Engineer: We start with a nanobody against alkylmercury lyase, an enzyme that breaks carbon-mercury bonds; the chain shown may be only one domain of it. Residue numbers simply count along each chain, so they are not a standard antibody numbering.
Target sequence: MEITIQSFDGCPNRDLLEQRLAQALNSCGGDVTIAHHSVETPEDAARVGFRGSPTVLIDGVDPFAEGHAFVGLACRVYRTADGPSGSPSVAQLRAAIKDATTGQGEGSAL
Starting nanobody: QVQLQESGGGLVQAGGSLRLSCAASGRTFSTLDMGWFRQAPGKEREFVAAISSSGGSTYDADSVKGRFAISRDNAKNTVYLQMNSLKPEDTAVYYCAAAEGPLTTFSSRLFDYWGQGTQVTVSS

A model of the two together, with the target as the first chain:
């Protein structure tokens, strides 16, 4: 399983995502590779379809992408059970990771 | 076709630094995303770092974040890997790679062209 954390420099919610992701992965028994993608220009944001900082990709797929595609060099807001947040919740991350590891994440992990 | 040639490998003490270079020939370097992979004995090849064709987007494996920095010089058709705070675990053959499309993952399958590799050995 490959996880990419996309962000820009100075995003306050990158650390929040990293903390929640570490907590979500502590029960994961599979091999996980983490990479960090620094997106610093509007041109590269458009080229890779960057949906705002922070974004998490699991095997190249954004599990929290909504039907309306925002692309840009801006902060991202997630809907969680506790209201709006700058990162998915631990529960949301665990669900997305579980879907990807079951082989049922094909094409519709969102 | 693109041909890639790595250089700058060698033996270095733990805590030291090395700078790897990768020279590209055969096509316009400025349109390629460039990356570095490594393979230690008995291990699978692993992603190290990558940089977009414009240089406005970089990728770092978690294991090297804050220690390694990738850069490129499109006028010289060269990509660099600055390796600082080297550890014995960084001992591997380092490969330069190039991709024609944008990088959406750090899978080696996205890279179309590969160099022959350069050995980096970090002594304790």
């Amino acid at each position: 399983m490959e996880i990419t954390i996309q962000s820009f420099d100075g995003c306050p919610n990158r650390d929040l995502l990293e903390q929640r992701l570490a907590q979500a992965l502590n029960s994961c028994g599979g091999d996980v590779t983490i990479a960090h993608h620094s997106v610093e220009t509007p041109e590269d944001a458009a080229r890779v379809g960057f949906r705002g900082s922070p974004t998490v990709l699991i095997d190249g797929v954004d599990p929290f992408a909504e039907g309306h595609a925002f692309v840009g060099l801006a902060c991202r807001v997630y809907r969680t059970a506790d209201g709006p947040s700058g990162s998915p919740s631990v529960a949301q991350l665990r669900a997305a990771i579980k879907d990807a590891t079951t082989g049922q994440g094909e094409g519709s992990a969102l | 076709q693109v041909q890639l040639q790595e250089s700058g490998g060698g033996l270095v003490q733990a805590g030291g630094s090395l700078r790897l270079s990768c020279a590209a020939s055969g096509r316009t370097f400025s349109t390629l995303d460039m990356g570095w992979f490594r393979q230690a004995p008995g291990k699978e090849r692993e992603f190290v770092a990558a940089i977009s064709s414009s240089g406005g987007s970089t990728y770092d494996a978690d294991s090297v974040k804050g220690r390694f920095a990738i850069s490129r010089d499109n006028a010289k058709n060269t990509v660099y890997l600055q390796m600082n705070s080297l550890k014995p675990e960084d001992t591997a053959v380092y490969y330069c790679a190039a991709a024609e499309g944008p990088l959406t993952t750090f899978s080696s399958r996205l890279f179309d062209y590969w160099g022959q590799g350069t050995q980096v050995t970090v002594s304790s």
How does this first incumbent sit?

Analyst: The binder's second CDR loop and the framework just after it run alongside a target strand, residues 34 to 40. Backbone pairs with backbone there: Gly56 of the binder with Glu40 of the target, Thr58 with Ser38, Asp60 with His36, Asp62 with Ile34. Around that seam, the binder's Ser52 and Ser54 hydrogen-bond to the target's Asp44, Ser57 and Tyr59 to His37, and Asp62 to His36. Charges pair at two places, binder Asp33 with target Arg47 and binder Lys65 with target Glu18. From the third CDR, Phe106 rests on the target's Glu2, Thr33 and Ala35, and Pro102 on Arg47.

Engineer: How firmly can we speak about any of this?

Analyst: The structures and the binding outcomes are all calculated, none measured. Whether any of these designs really binds is unknown.

Engineer: The first candidate is F106G. It takes away the ring that lies over Glu2, Thr33 and Ala35 of the target. What happens?

Analyst: Predicted affinity decreases sharply, and the incumbent stays. The model no longer settles on a dependable placement, so there are no new contacts to read. Glycine has no side chain to cover that patch, which probably explains much of the loss.

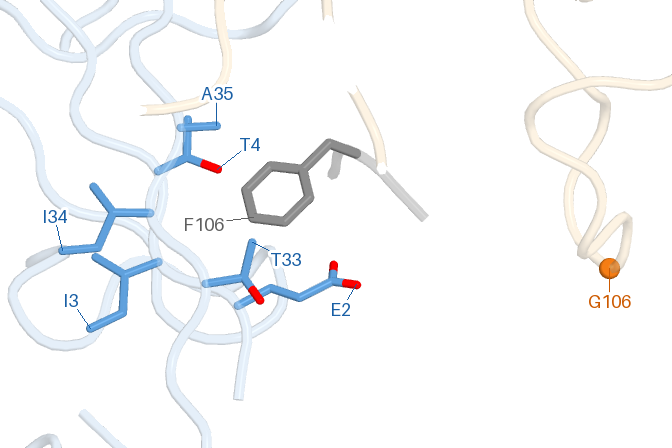
F106G laid onto the earlier design's pose, near the target's Glu2, Thr33 and Ala35; the old side chain is gray, the new one orange and the target's residues blue. Each close-up shows one of several predicted models, with close polar atoms joined by dashes; the description keeps to bonds found in a majority of the models.

Engineer: Next is S52D, in the second CDR. The binder's Ser52 hydrogen-bonds to the target's Asp44. Does an acid do as well?

Analyst: It does not: there is a large decrease in predicted affinity, and Ser52 is kept. No trustworthy arrangement emerges for the variant. A likely reason is that aspartate is larger than serine and brings a second negative charge up to Asp44.

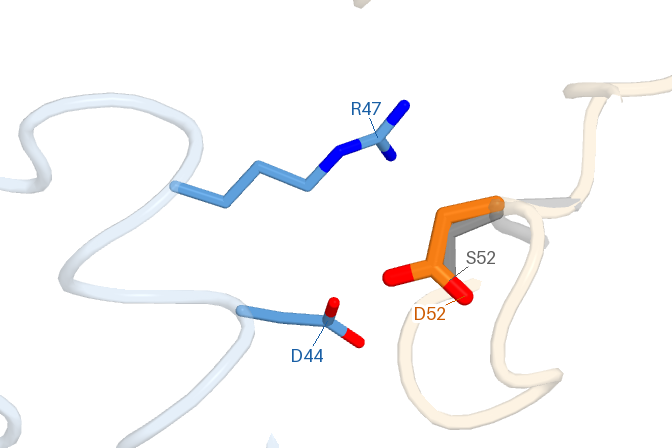
S52D laid onto the earlier design's pose, with the target's Asp44 and Arg47.

Engineer: T104Y moves to the third CDR. The binder's Thr104 only grazes the target's Leu57 and Gly60, so a tyrosine has room to add contact, or to get in the way.

Analyst: With this mutation, predicted affinity decreases by a wide margin, so the incumbent is unchanged. The predicted pose is too uncertain to show what the tyrosine touches. Its bulk may be hard to place here, though the slight contacts of Thr104 don't establish that.

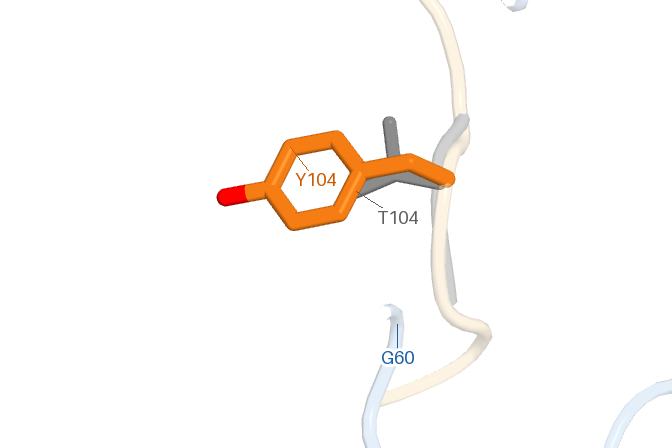
T104Y beside the target's Gly60.

Engineer: G56S is a small change. The binder's Gly56 works through its backbone, pairing with Glu40 and hydrogen-bonding to Asp44 on the target. Can it carry a hydroxymethyl group?

Analyst: Even that small addition sends predicted affinity down steeply, and Gly56 remains. The model offers no firm pose. Serine still has a backbone that could make these bonds, so the added side chain itself may be what does not fit.

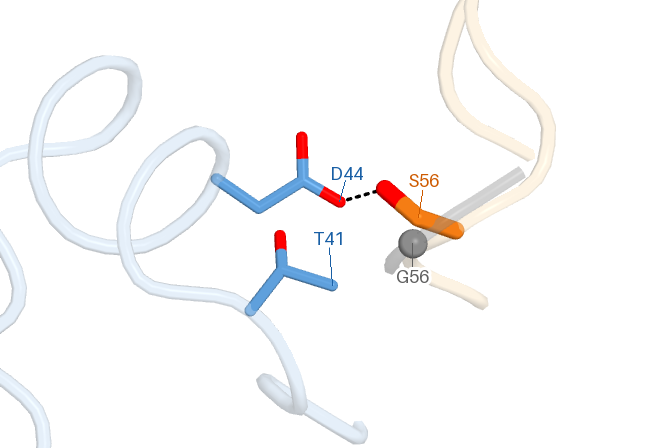
G56S near the target's Thr41 and Asp44.

Engineer: S107Y comes next, beside Phe106. The binder's Ser107 makes only passing contact with the target's Glu2. Could a large aromatic residue turn that into something more?

Analyst: The prediction says no. Affinity is expected to decrease greatly, and the incumbent holds. The variant's position cannot be relied on, and so weak an original contact doesn't explain so large a loss. Tyrosine's size is a possible cause, no more.

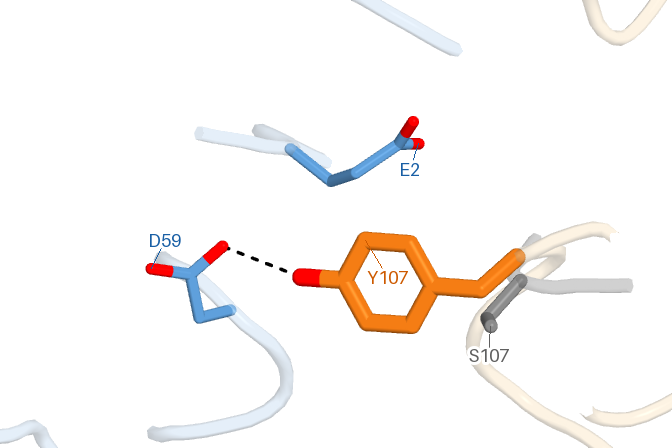
S107Y with the target's Glu2 and Asp59.

Engineer: Back to Phe106 with F106H. The ring over Glu2, Thr33 and Ala35 becomes a smaller, more polar one. How does that fare?

Analyst: Predicted affinity barely moves, and without a gain the incumbent stays. Histidine keeps its contact with the target's Ala35 but not with Glu2 or Thr33. Elsewhere, the binder's Ser57 loses its hydrogen bond to the backbone of the target's Ser38. Histidine is still aromatic and fairly broad, which may be why it is tolerated where glycine is not.

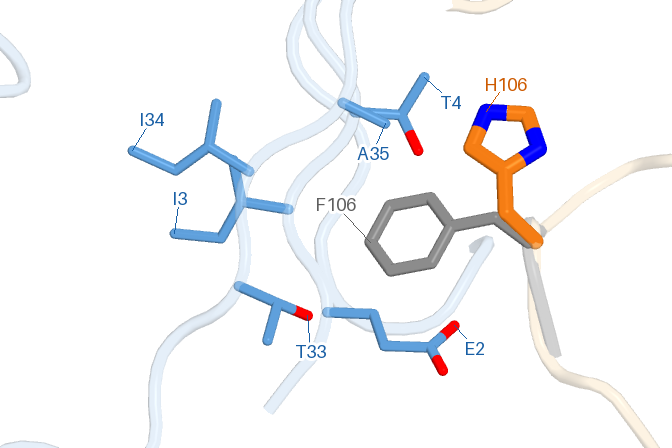
F106H over the target's Glu2, Thr33 and Ala35.

Engineer: S57L is at a busy spot. The binder's Ser57 hydrogen-bonds to His37 and to the backbone of Ser38, its own backbone bonds to Asp44, and it lies against Asp44 as well. All of those partners are on the target. What does a greasy side chain do?

Analyst: It costs a great deal: predicted affinity decreases heavily, and Ser57 is retained. No stable placement comes out of the model. Leucine cannot hydrogen-bond through its side chain and is bulkier than serine, and either could account for the loss.

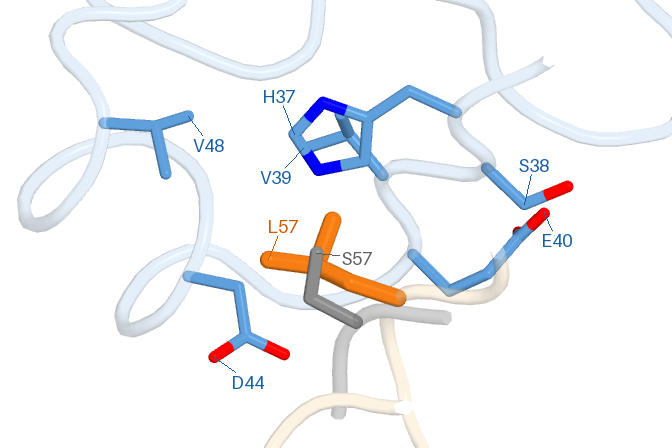
S57L among the target's His37, Ser38 and Asp44.

Engineer: R109V removes a positive charge from the third CDR. The binder's Arg109 has no lasting contact with the target. Does the prediction notice?

Analyst: Hardly. Predicted affinity stays about level, so the mutation is not adopted. Val109 makes no lasting contact either, which fits a position away from the interface. The hydrogen bond from the binder's Ser57 to the backbone of the target's Ser38 disappears again, with no clear penalty.

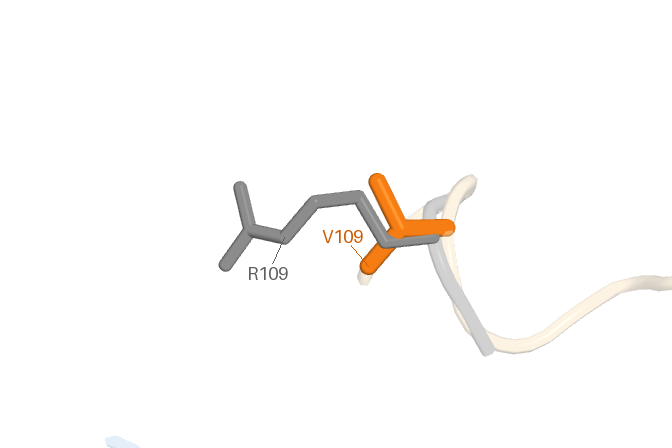
R109V, with no target residue close enough to be drawn.

Engineer: S57G returns to the serine that touches the target's His37, Ser38 and Asp44. This time the side chain goes and nothing bulky replaces it.

Analyst: Predicted affinity decreases, plainly but less severely than with leucine, and the incumbent keeps Ser57. The pose is unreliable, so the surviving contacts are unknown. Glycine lacks the hydroxyl that reaches His37 and Ser38, a probable source of the loss.

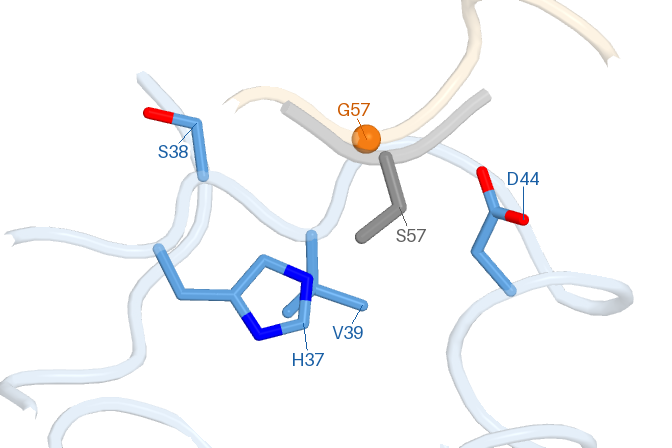
S57G beside the target's His37, Ser38 and Asp44.

Engineer: G55Y sits in the same loop, between Ser54 and Gly56. The binder's Gly55 has no steady contact with the target. Is there space for a tyrosine?

Analyst: Apparently not, since predicted affinity decreases severely. The incumbent is untouched. The variant has no dependable pose, and the old contacts give no explanation because there were none. A large ring next to closely fitted neighbors is a reasonable suspect.

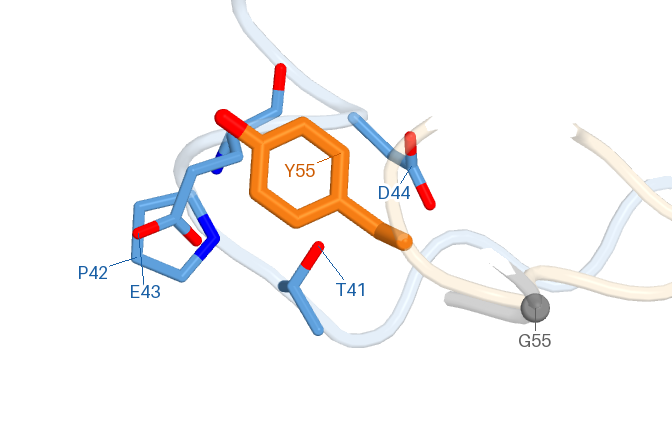
G55Y laid onto the earlier design's pose, near the target's Thr41, Pro42 and Asp44.

Engineer: S57E puts an acid at Ser57, which bonds to the target's His37, Ser38 and Asp44. Glutamate can still hydrogen-bond, so is polarity enough?

Analyst: Polarity alone does not save it. Predicted affinity decreases drastically, the pose is lost, and the incumbent remains. Glutamate is longer than serine and sets a negative charge near the target's Asp44, a likely source of strain.

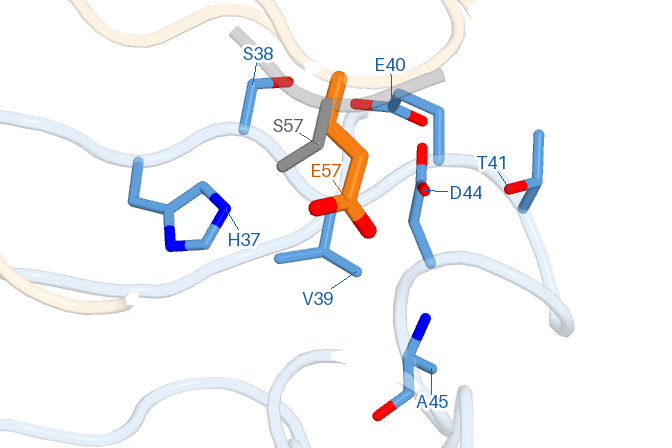
S57E laid onto the earlier design's pose, around the target's His37, Ser38 and Asp44.

Engineer: T105G strips a side chain from the third CDR. The binder's Thr105 lightly touches Glu2, Asp59 and Gly60 of the target. What follows?

Analyst: Here predicted affinity increases, and T105G becomes the new incumbent. Gly105 makes no steady contact of its own, and the bond from the binder's Ser57 to the backbone of Ser38 is absent. Nothing in the contacts explains the gain; perhaps the smaller residue simply relieves crowding.

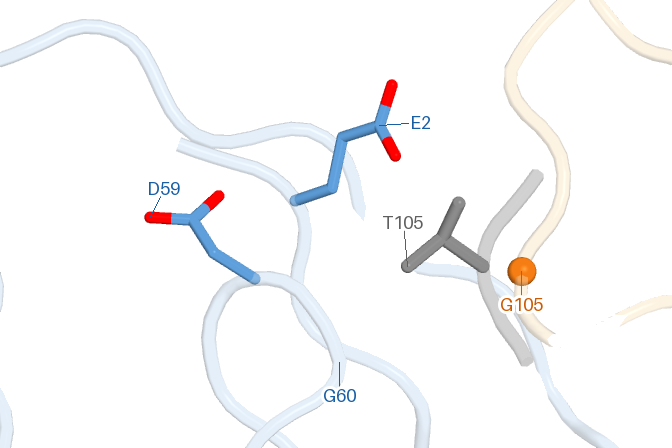
T105G near the target's Glu2, Asp59 and Gly60.

Engineer: With Gly105 carried forward, S57E comes up again. In this incumbent the binder's Ser57 hydrogen-bonds to the target's His37 and lies against Val39 and Asp44. Does the new background make glutamate acceptable?

Analyst: The answer is the same as before, a large decrease in predicted affinity, and the incumbent keeps Ser57. The model again fails to place the variant firmly. Glutamate's size and its charge near Asp44 remain the likely problem, and Gly105 does not offset them.

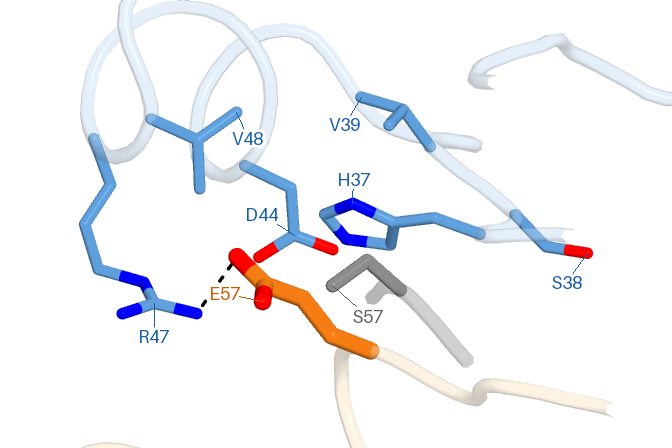
S57E with Gly105 present, near the target's His37, Ser38 and Asp44.

Engineer: L103F exchanges one hydrophobic residue for a larger, aromatic one. The binder's Leu103 makes slight contact with the target's Val48.

Analyst: That exchange lowers predicted affinity, a plain loss rather than a collapse, and Leu103 stays. Phe103 has no steady contact with the target, so even the light touch on Val48 is gone. The larger ring may not suit the space, but so small a lost contact explains little.

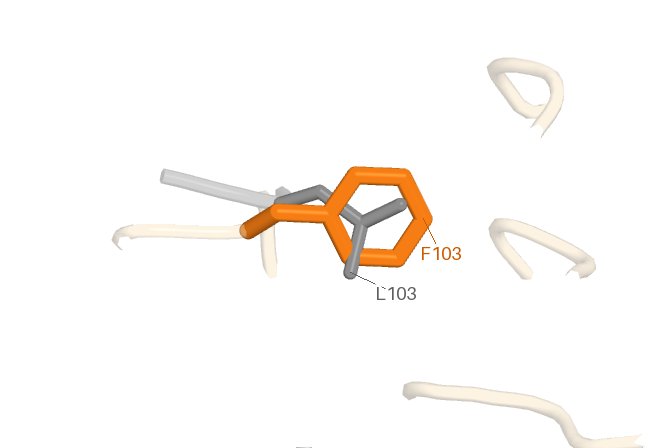
L103F, with no target residue close enough to be drawn.

Engineer: S52K revisits the serine that bonds to the target's Asp44. Lysine brings the opposite charge to that acid. Does the attraction help?

Analyst: Predicted affinity decreases strongly all the same, and the incumbent is kept. No credible pose appears. An opposite charge should favor Asp44, so charge alone cannot explain both this result and S52D. What the two share is a larger, charged side chain in place of a small, neutral one.

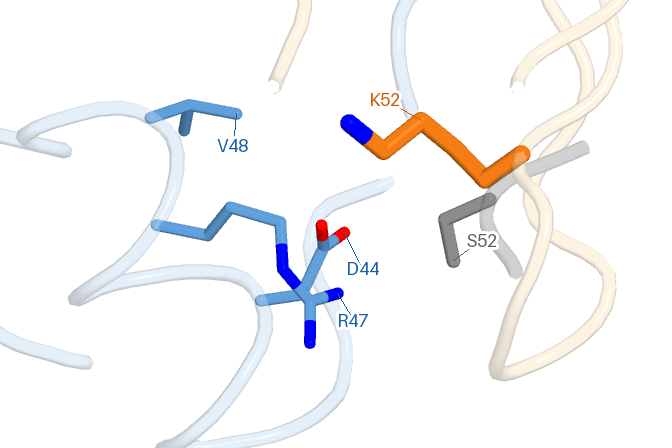
S52K near the target's Asp44 and Arg47.

Engineer: F106V tries a smaller hydrophobic residue in place of the phenylalanine over Glu2, Thr33 and Ala35 of the target. Is greasiness sufficient?

Analyst: Not by this prediction: affinity is modelled as decreasing, though less dramatically than with glycine. Phe106 stays in the incumbent. Val106 reaches only the target's Ala35. It is hydrophobic but neither broad nor aromatic, which probably leaves the patch poorly covered.

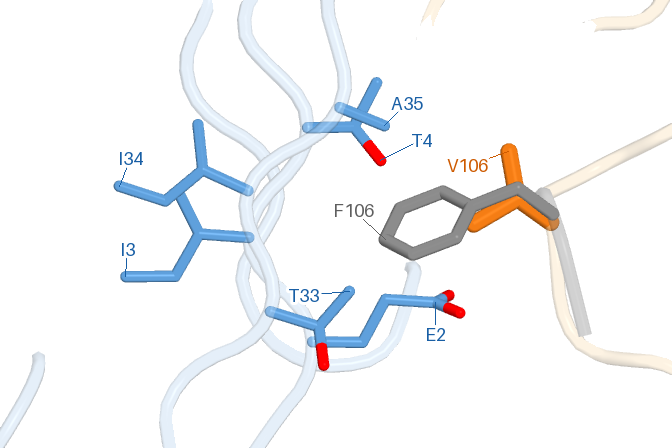
F106V over the target's Glu2, Thr33 and Ala35.

Engineer: T104I goes back to position 104, now with Gly105 next door. In this incumbent the binder's Thr104 has no steady contact with the target. What does isoleucine bring?

Analyst: An increase in predicted affinity, so T104I joins T105G in the incumbent. Ile104 settles against the target's Val48, a match of two hydrophobic side chains that likely contributes. The binder's Tyr59 also gains contact with the target's Thr4, and Phe106 with Ile3.

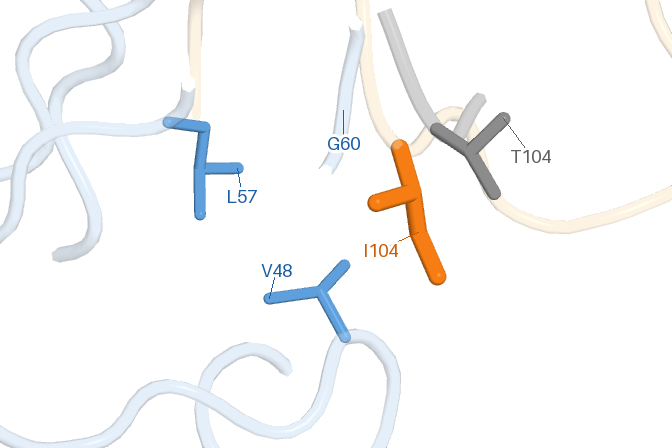
T104I near the target's Val48, Leu57 and Gly60.

Engineer: S57Y is the next candidate. The binder's Ser57 still bonds to the target's His37 and rests on Val39 and Asp44. Tyrosine keeps a hydroxyl but adds a ring.

Analyst: Predicted affinity decreases markedly, and Ser57 survives once more. The model gives no placement worth trusting. Since tyrosine retains a hydroxyl, its bulk is the likelier obstacle.

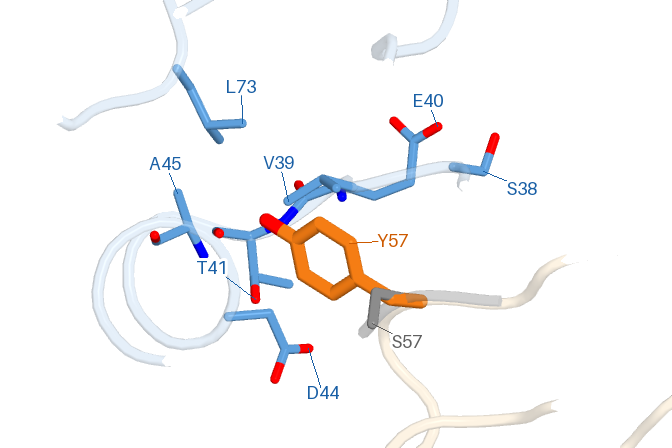
S57Y laid onto the earlier design's pose, near the target's Ser38, Val39 and Asp44.

Engineer: Which design stands at the end, and how does it compare with the start?

Analyst: The best is the incumbent carrying T104I + T105G, with predicted affinity far above that of the starting design. T105G raises the prediction alone; T104I raises it further, but is only tried with Gly105 in place. The strand pairing and both charge pairs persist, and the binder's framework Phe47 now also lies against the target's Ala35.
Final nanobody: QVQLQESGGGLVQAGGSLRLSCAASGRTFSTLDMGWFRQAPGKEREFVAAISSSGGSTYDADSVKGRFAISRDNAKNTVYLQMNSLKPEDTAVYYCAAAEGPLIGFSSRLFDYWGQGTQVTVSS

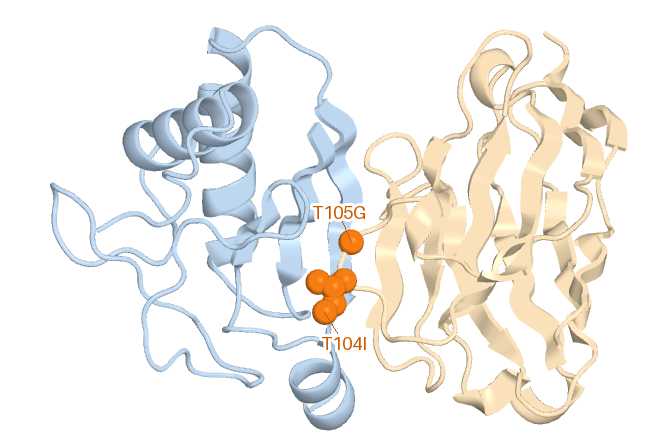
The whole final complex, with the target pale blue, the binder pale orange and the side chains that differ from the start shown as orange spheres.

Engineer: What does this target want from a binder?

Analyst: The predictions favor keeping the backbone seam along target residues 34 to 40 and leaving the loop beside it small. At binder position 57, serine beats every replacement tried: glycine loses the hydroxyl, while leucine, glutamate and tyrosine are all larger and fare worse still. The bond to the target's His37 persists in the final design. The one to the backbone of Ser38 seems dispensable, as it vanishes in candidates that hold level or improve.

Position 52 favors a small, neutral, polar residue facing the target's Asp44; neither acid nor base is accepted. Glycine is favored at 55 and 56, where the only substitutions tried, tyrosine and serine respectively, do badly.

In the third CDR, position 106 calls for a broad aromatic side chain over Glu2, Ile3, Thr33 and Ala35 of the target. Phenylalanine serves best, histidine roughly matches it in the starting background, and valine and glycine fall short. Position 104 favors a compact hydrophobic residue against Val48. Tyrosine fails there, but it is tried before Gly105 is present, so the comparison with isoleucine is not clean. Glycine suits 105, for reasons the contacts leave open.

The larger aromatics tried at 103 and 107 are best avoided, and position 109 appears to matter little. The charge pairs, binder Asp33 with target Arg47 and binder Lys65 with target Glu18, are never altered here. Keeping them is sensible, but their importance is untested.